The binder covers a face of the bacterial small ribosomal subunit protein uS17 where β-strands and their adjoining loops present aromatic and aliphatic side chains among many lysines and arginines. All structures and effects on binding described here are computed, and none has been measured.

Target sequence: MTTATEQSESSKARNPLRGNKTGTVVTDNRDKSIVVAIDFQFRHAKYGKLLRRTTKLHVHDENNEARTGDKVEIANCRPISKTKSWRLVKITVQAPQD

Starting binder, a helical minibinder of 80 residues: GPEAEEDAIFERFARYPDAMLRVVERRVREEPGSEDAHRAQAALVDAMATGDPRETLRRYEEIIERFGLRRAFERALAAQ

In silico complex, binder last:
Amino acid sequence: MTTATEQSESSKARNPLRGNKTGTVVTDNRDKSIVVAIDFQFRHAKYGKLLRRTTKLHVHDENNEARTGDKVEIANCRPISKTKSWRLVKITVQAPQD
Amino acid sequence: GPEAEEDAIFERFARYPDAMLRVVERRVREEPGSEDAHRAQAALVDAMATGDPRETLRRYEEIIERFGLRRAFERALAAQ
């Protein structure tokens, strides 16, 4: 009954860790999940045109520390669940409070 | 020369990031439990964070091939 003929898992795939990313919290639902916007900018040296792009990432915030407007550092991690592969590292600038 | 190469890279970089973002974000939105979708998103963020347009474009090609995004990317690029 106890057989271990299970096939290999996709755990062979690797997600190399890169440097941490910085972004701004745009949604906090106080459910250990936040949405962080990461901005990228490029400027054409010859024409001066500025290109801006934004992507939003779902980030795990284990202790519900971050609030909308905070600037944060996040890191890619191995998927803890199918929906999150980023985690909060620290809050670098807190949004103003009343 | 080097200036012509830089112009060609910038012209691709003006169009390619939007197409890549659309394709990857759609995959994540439509298949939120897909490990491949989230890995593609992580790779896309890394590619854009390099700060070097040549490296970013090189990594886009790797992402397209690794995650089977060629048709969707070409469609998104053509729709611009």

At the outset, binder helix 1 lies against target Phe42, His44, Lys49, Leu51, Arg53 and Thr55. Helix 2 covers a stretch that includes target Arg18, Lys21, Phe40, Leu57 and Trp86, and helix 3 reaches target Phe42. Each mutant is made from, and compared with, the parent sequence, meaning the best design up to that point.

The swap of binder Pro53 to Leu, in helix 3, ranks higher and gives the new parent sequence. Both side chains rest against target Phe42, but the surrounding contacts shift: binder Pro17 and Met48 now meet that ring, binder Phe13 leaves it, and binder Ala14 reaches target Leu51. The benefit may come from this rearrangement more than from leucine itself.

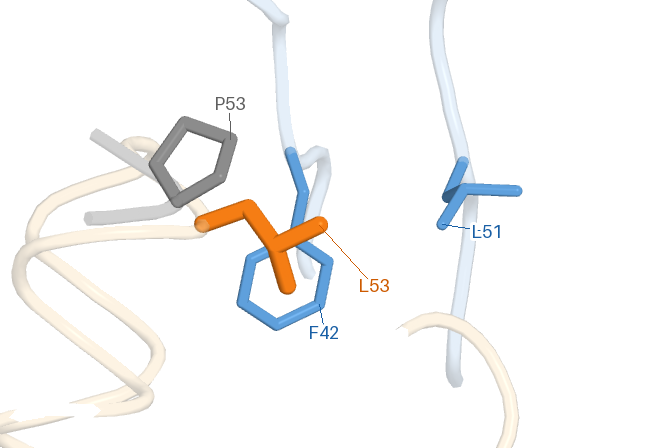
Binder Pro53 (gray) to Leu (orange), with target Phe42 and Leu51 in blue and the old binder laid onto the new pose. These views use one predicted model apiece and draw its polar contacts as dashes; some don't hold up in repeat predictions, and the text doesn't count them.

Changing binder Gly51 to Gln, in the loop before helix 3, is predicted to destabilize the complex and is dropped. Glycine forms a main-chain hydrogen bond with the backbone of target Arg43, whereas glutamine only grazes target Gln41. Losing that bond is a plausible cause.

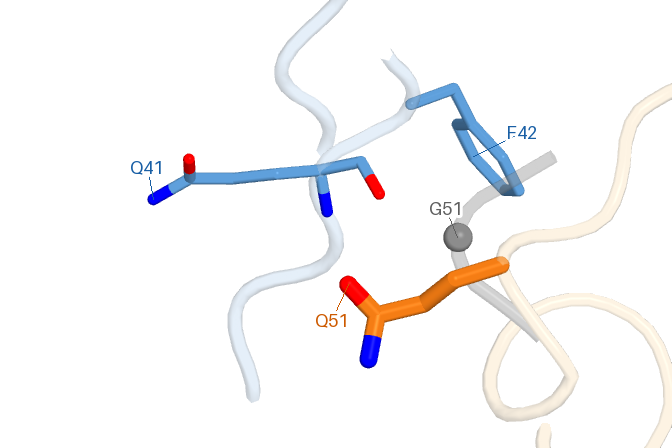
Binder Gly51 to Gln, with target Gln41 and Phe42.

The mutant with Arg39 to Glu in binder helix 2 ranks about level and is not kept. Neither residue has a lasting contact with the target. Binder Asp46 gains a salt bridge to target Arg18, without evident benefit.

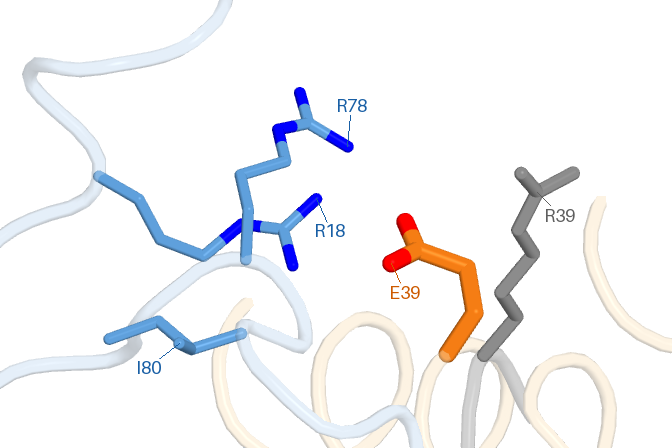
Binder Arg39 to Glu, with target Arg18, Arg78 and Ile80.

With Pro17 to Thr in helix 1, the binder is predicted to bind more tightly, and the swap joins the parent sequence. Proline lies against target Phe42, while threonine only brushes target Arg53. Binder Phe13 now settles onto target Phe42 and Leu51, although binder Ala14 and Met48 lose contacts with target Arg53, and binder Leu21 with target Thr55. Removing a proline, which lacks the amide hydrogen that helices use, may let the helix seat Phe13 better.

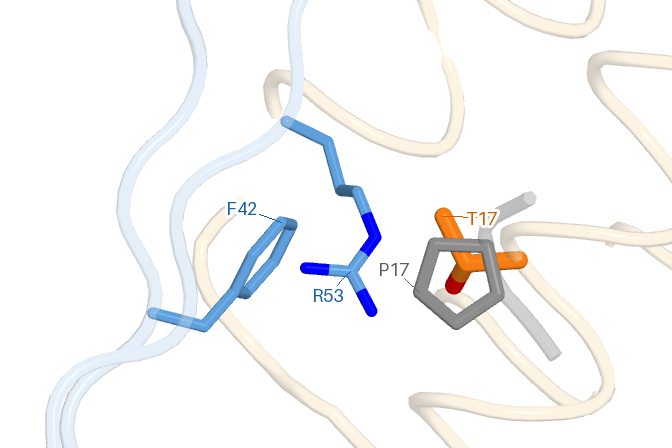
Binder Pro17 to Thr, with target Phe42 and Arg53.

Binder Glu3 to Gln, early in helix 1, is essentially equivalent by the score and is set aside. Glutamate has no steady partner, whereas glutamine lies against target Tyr47 and hydrogen-bonds to it. A bond at this edge probably gains little over one to water.

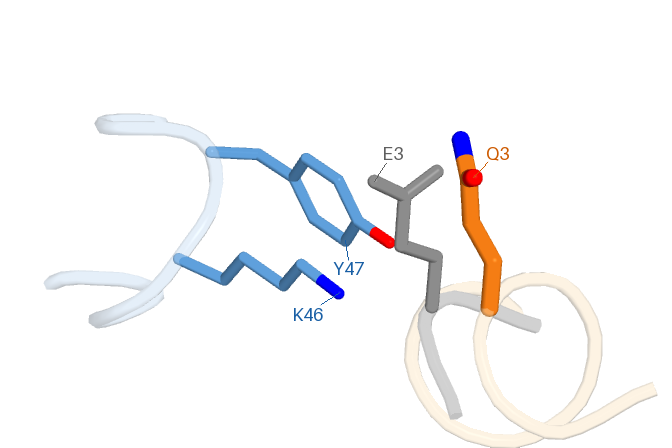
Binder Glu3 to Gln, with target Lys46 and Tyr47.

Swapping binder Glu35 to Arg in helix 2 leaves the rank much the same, so the parent sequence stands. Neither side chain engages the target steadily, which may explain why the charge reversal is tolerated. A new contact between binder Phe10 and target Arg43 brings no clear gain.

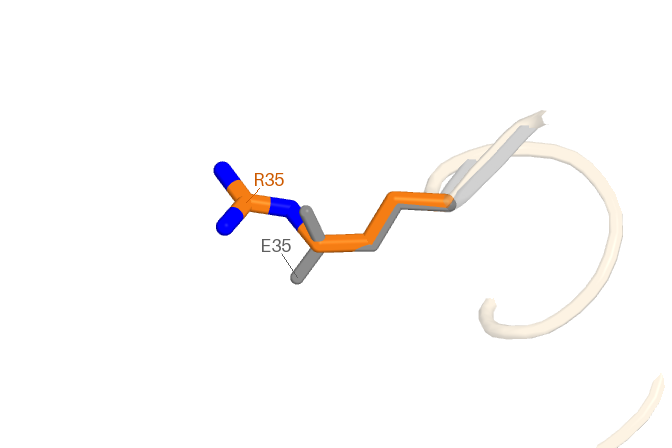
Binder Glu35 to Arg, with the old binder laid onto the new pose and no target residue near enough to draw.

The mutant with Gln41 to Gly in binder helix 2 ranks far lower and is discarded. Glutamine rests on target Leu57, and glycine has no side chain to take its place. Glycine also favors helices poorly, so lost packing and a looser helix may both contribute.

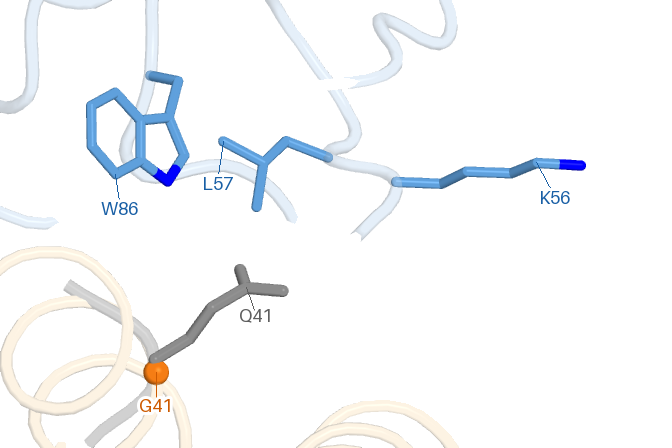
Binder Gln41 to Gly, with target Lys56, Leu57 and Trp86.

A binder carrying Phe10 to Tyr in helix 1 is predicted to bind more weakly and is not retained. Either ring sits among target His44, Lys49 and Leu51, so the contacts do not explain the decline. The added hydroxyl may be awkward to bury there.

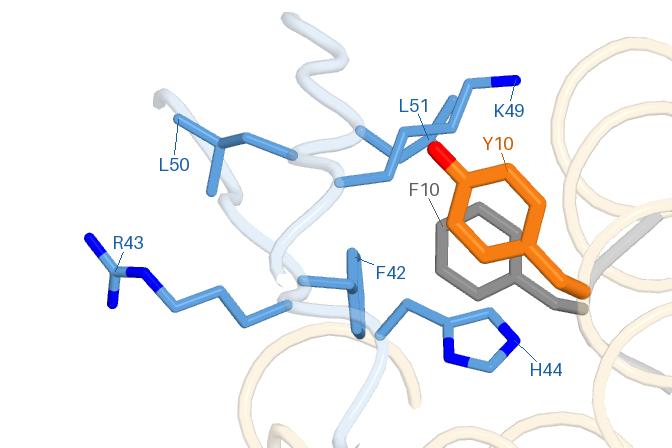
Binder Phe10 to Tyr, with target residues including His44, Lys49 and Leu51.

Binder His38 to Asn, in helix 2, makes little difference to predicted stability and is not adopted. Histidine hydrogen-bonds to the backbone of target Lys82 and touches target Thr83 and Ser85. Asparagine stays against Ser85 and hydrogen-bonds to both it and target Asn76, apparently an even trade.

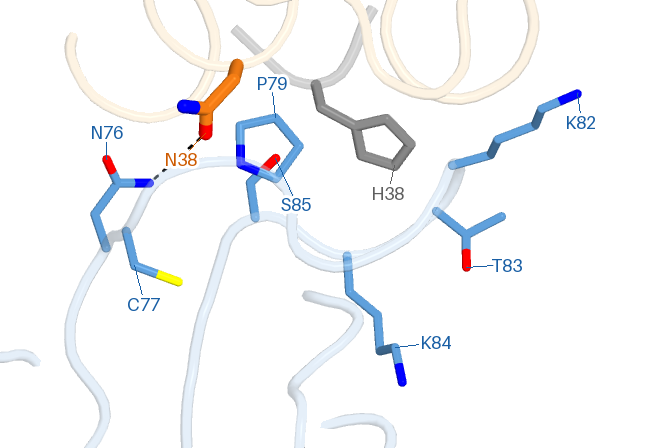
Binder His38 to Asn, with target residues including Asn76, Lys82, Thr83 and Ser85.

At the same binder position, His38 to Asp is inferior by the score, and histidine stays. Aspartate touches and hydrogen-bonds to target Ser85, but gives up target Lys82 and Thr83 without gaining asparagine's bond to target Asn76. This site may prefer a side chain that can donate a hydrogen bond, which a carboxylate cannot.

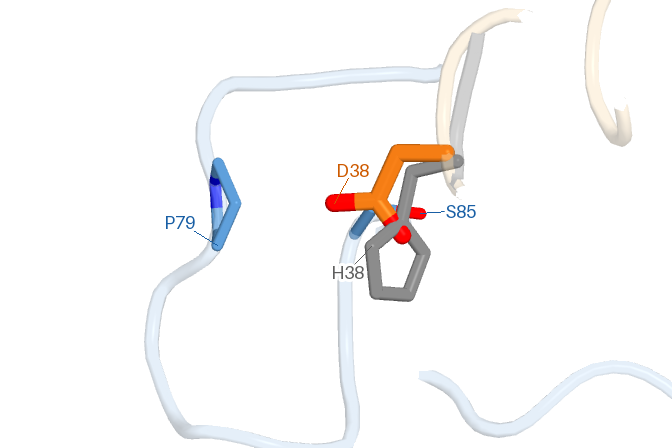
Binder His38 to Asp, with target Pro79 and Ser85 and the old binder laid onto the new pose.

The swap of Phe13 to Tyr in binder helix 1 ranks lower and is dropped. Phenylalanine spans target Phe42 and Leu51, while tyrosine keeps only Leu51. The hydroxyl probably suits this nonpolar patch poorly, and a new contact between binder Glu3 and target Lys46 does not compensate.

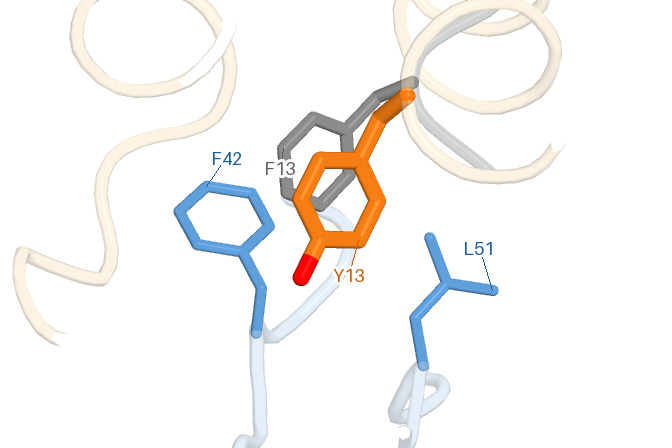
Binder Phe13 to Tyr, with target Phe42 and Leu51.

Changing binder Thr17 to Asp in helix 1 is predicted to destabilize the complex greatly, so threonine remains. Where threonine skims target Arg53, aspartate lies against it and forms a salt bridge. Binder Met48 and Ala49 also gain contacts, with target Thr55 and Phe40 respectively, while binder Ala14 loses target Leu51. These changes hardly explain so large a drop. Possible costs are aspartate's low helix propensity and its charge next to binder Asp18.

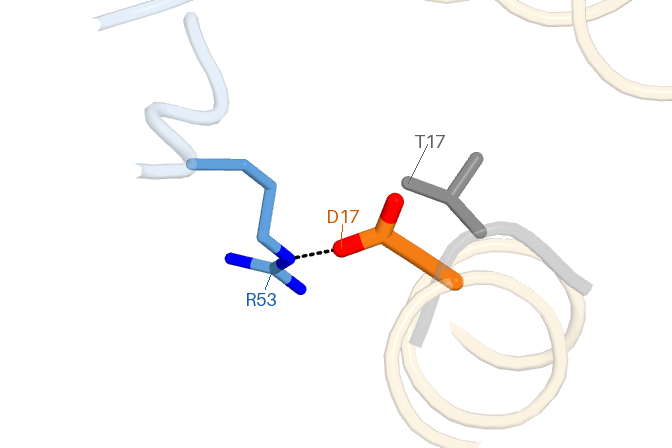
Binder Thr17 to Asp, with target Arg53.

The double mutant with Glu25 to Thr in binder helix 1 and Gly51 to Val in the binder loop is far inferior by the score and is discarded. In the parent sequence, Glu25 hydrogen-bonds to target Thr55 and Gly51 lightly touches target Phe42. The mutant cannot be placed reliably on the target, so its contacts are unknown, and the loss cannot be assigned to either swap alone.

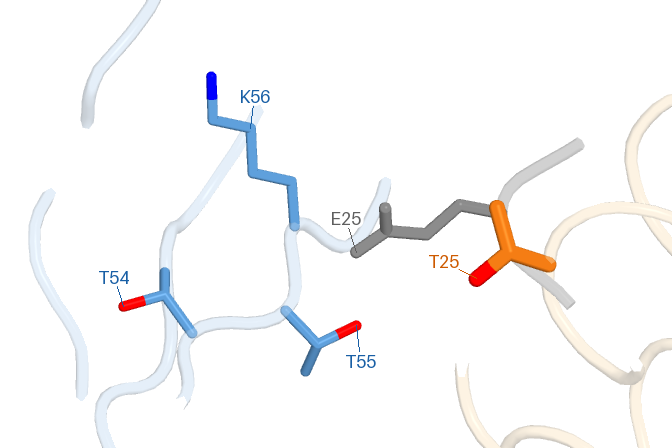
Binder Glu25 to Thr, with target Thr54, Thr55 and Lys56.

Combining Ala49 to Tyr in binder helix 2 with Gly51 to Trp in the following loop gives a near tie in rank, and neither swap is kept. Alanine only grazes target Lys21 and Phe40, as glycine does target Phe42. Tyrosine lies along Lys21 and hydrogen-bonds to the backbone and side chain of target Thr22, while tryptophan covers Phe40. There is evidently room for bulk, but the contacts do not show why it brings no advantage.

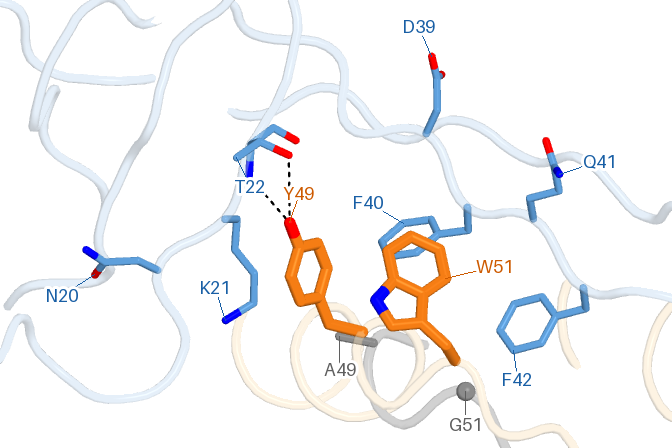
Binder Ala49 to Tyr and Gly51 to Trp, with target residues including Lys21, Thr22, Phe40 and Phe42.

Together, Phe13 to Leu in binder helix 1 and Leu53 to Pro in helix 3 are predicted to stabilize the complex, and both enter the parent sequence. Leu13 keeps the contacts with target Phe42 and Leu51. The restored Pro53 sits against Phe42, which Leu53 by now scarcely reaches. Binder Phe10 also gains target Arg43, and binder Thr17 closes onto target Arg53. The pair may fit more snugly around Phe42, though their contributions cannot be separated.

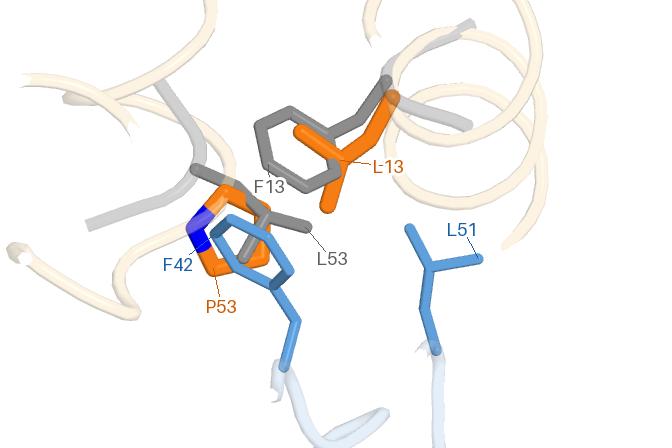
Binder Phe13 to Leu and Leu53 to Pro, with target Phe42 and Leu51.

In this new background, Arg39 to Glu in binder helix 2 again leaves predicted binding about unchanged and is not carried forward. As before, neither side chain holds a steady contact, which suggests that negative charge alone earns little here, even against a basic target.

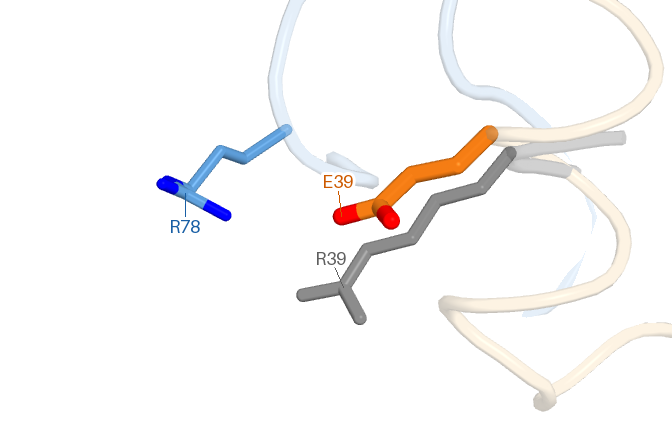
Binder Arg39 to Glu, with target Arg78.

The mutant with Phe10 to Gln in binder helix 1 is predicted to bind more weakly and is set aside. Phenylalanine nestles among target Phe42, Arg43, His44, Lys49, Leu50 and Leu51. Glutamine leans only on His44 and hydrogen-bonds to the backbone of Arg43, which seems a poor substitute for the ring's broad packing.

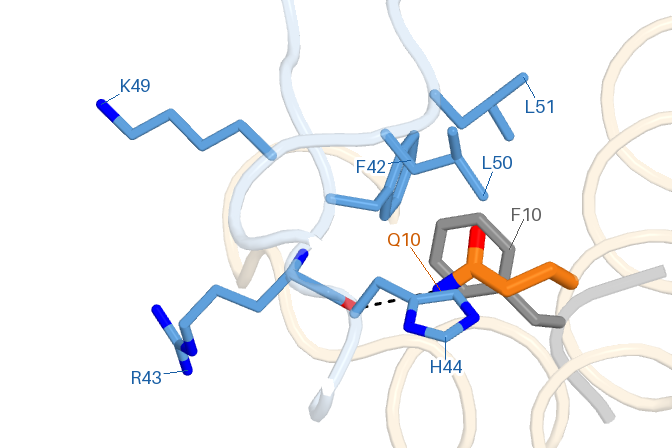
Binder Phe10 to Gln, with target Phe42, Arg43, His44, Lys49, Leu50 and Leu51.

Binder Met48 to Gln, in helix 2, ranks far lower, and methionine is retained. Both side chains meet target Phe40, but glutamine also hydrogen-bonds to target Thr55, while binder Glu25 loses its own bond to that residue. The amide may be costly to bury beside an aromatic ring, and its new bond appears merely to displace an existing one.

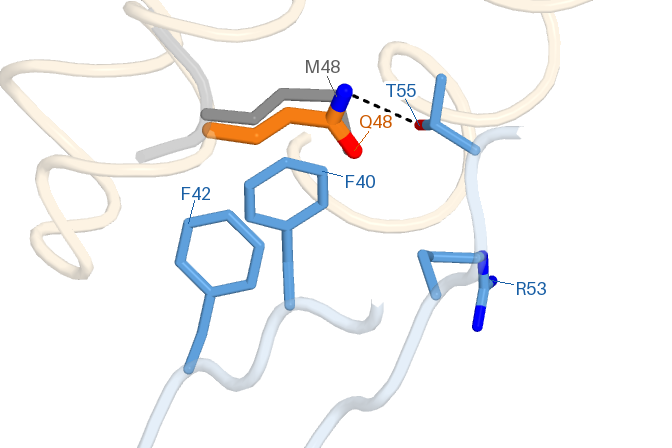
Binder Met48 to Gln, with target Phe40, Phe42, Arg53 and Thr55.

The swap of Ala4 to Ser in binder helix 1 is roughly neutral by the score and is not adopted. Neither residue has a persistent target contact. The hydrogen bond from binder His38 to the backbone of target Lys82 disappears at no evident cost.

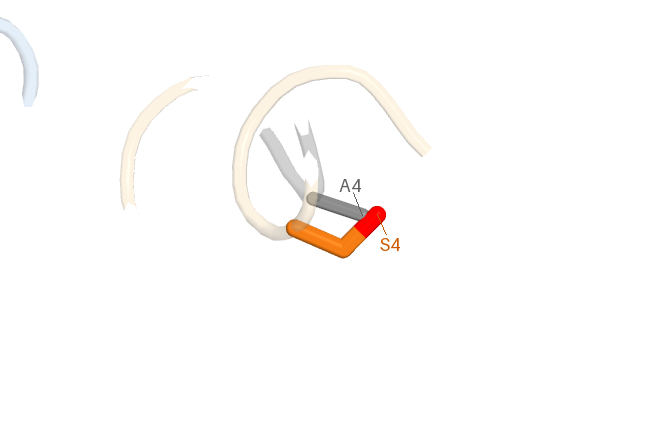
Binder Ala4 to Ser, with no target residue near enough to draw.

The best design overall is the parent sequence left by the paired swaps at positions 13 and 53. It ranks far higher than the starting binder, and its interface is predicted with confidence. Because position 53 has returned to proline, it differs from the start only by Phe13 to Leu and Pro17 to Thr.

Final binder: GPEAEEDAIFERLARYTDAMLRVVERRVREEPGSEDAHRAQAALVDAMATGDPRETLRRYEEIIERFGLRRAFERALAAQ

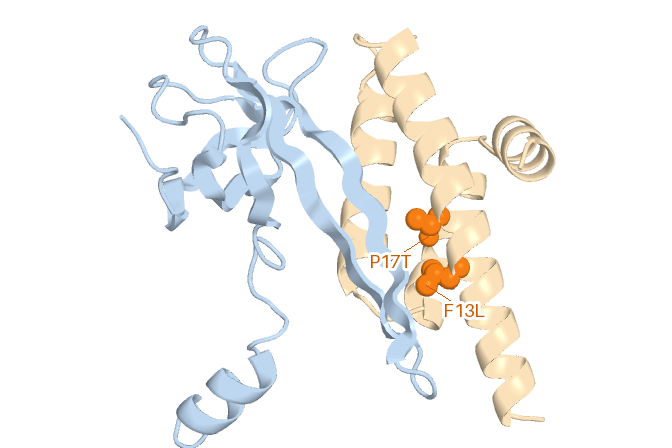
The whole final complex, with the target pale blue, the binder pale orange and the changed binder side chains, Leu13 and Thr17, as orange spheres.

The predictions favor a binder that covers target Phe40, Phe42 and Leu51 with nonpolar side chains. Binder position 10 does best with phenylalanine, position 13 accepts phenylalanine or leucine, and position 48 strongly prefers methionine to glutamine. The choice between leucine and proline at binder position 53 appears to depend on the other residues around target Phe42. Threonine is the best residue tried at binder position 17, and binder Gln41 supplies a side chain against target Leu57, where binder Val45 also sits.

Around this core, the modelled interface is polar. Binder position 38 favors a hydrogen-bond donor, histidine or asparagine, and binder Glu25 bonds to target Thr55. Binder Asp18 pairs with target Arg53, and binder Asp46 with target Arg18 and Lys21, although no swap tests these two aspartates.

The predictions disfavor tyrosine at binder positions 10 and 13, glutamine at 10, 48 and 51, aspartate at 17 and 38, and glycine at 41. The swaps tried at binder positions 3, 4, 35 and 39 change little. Across this surface, preserving nonpolar packing is a better guide to predicted binding than adding a hydrogen bond or salt bridge.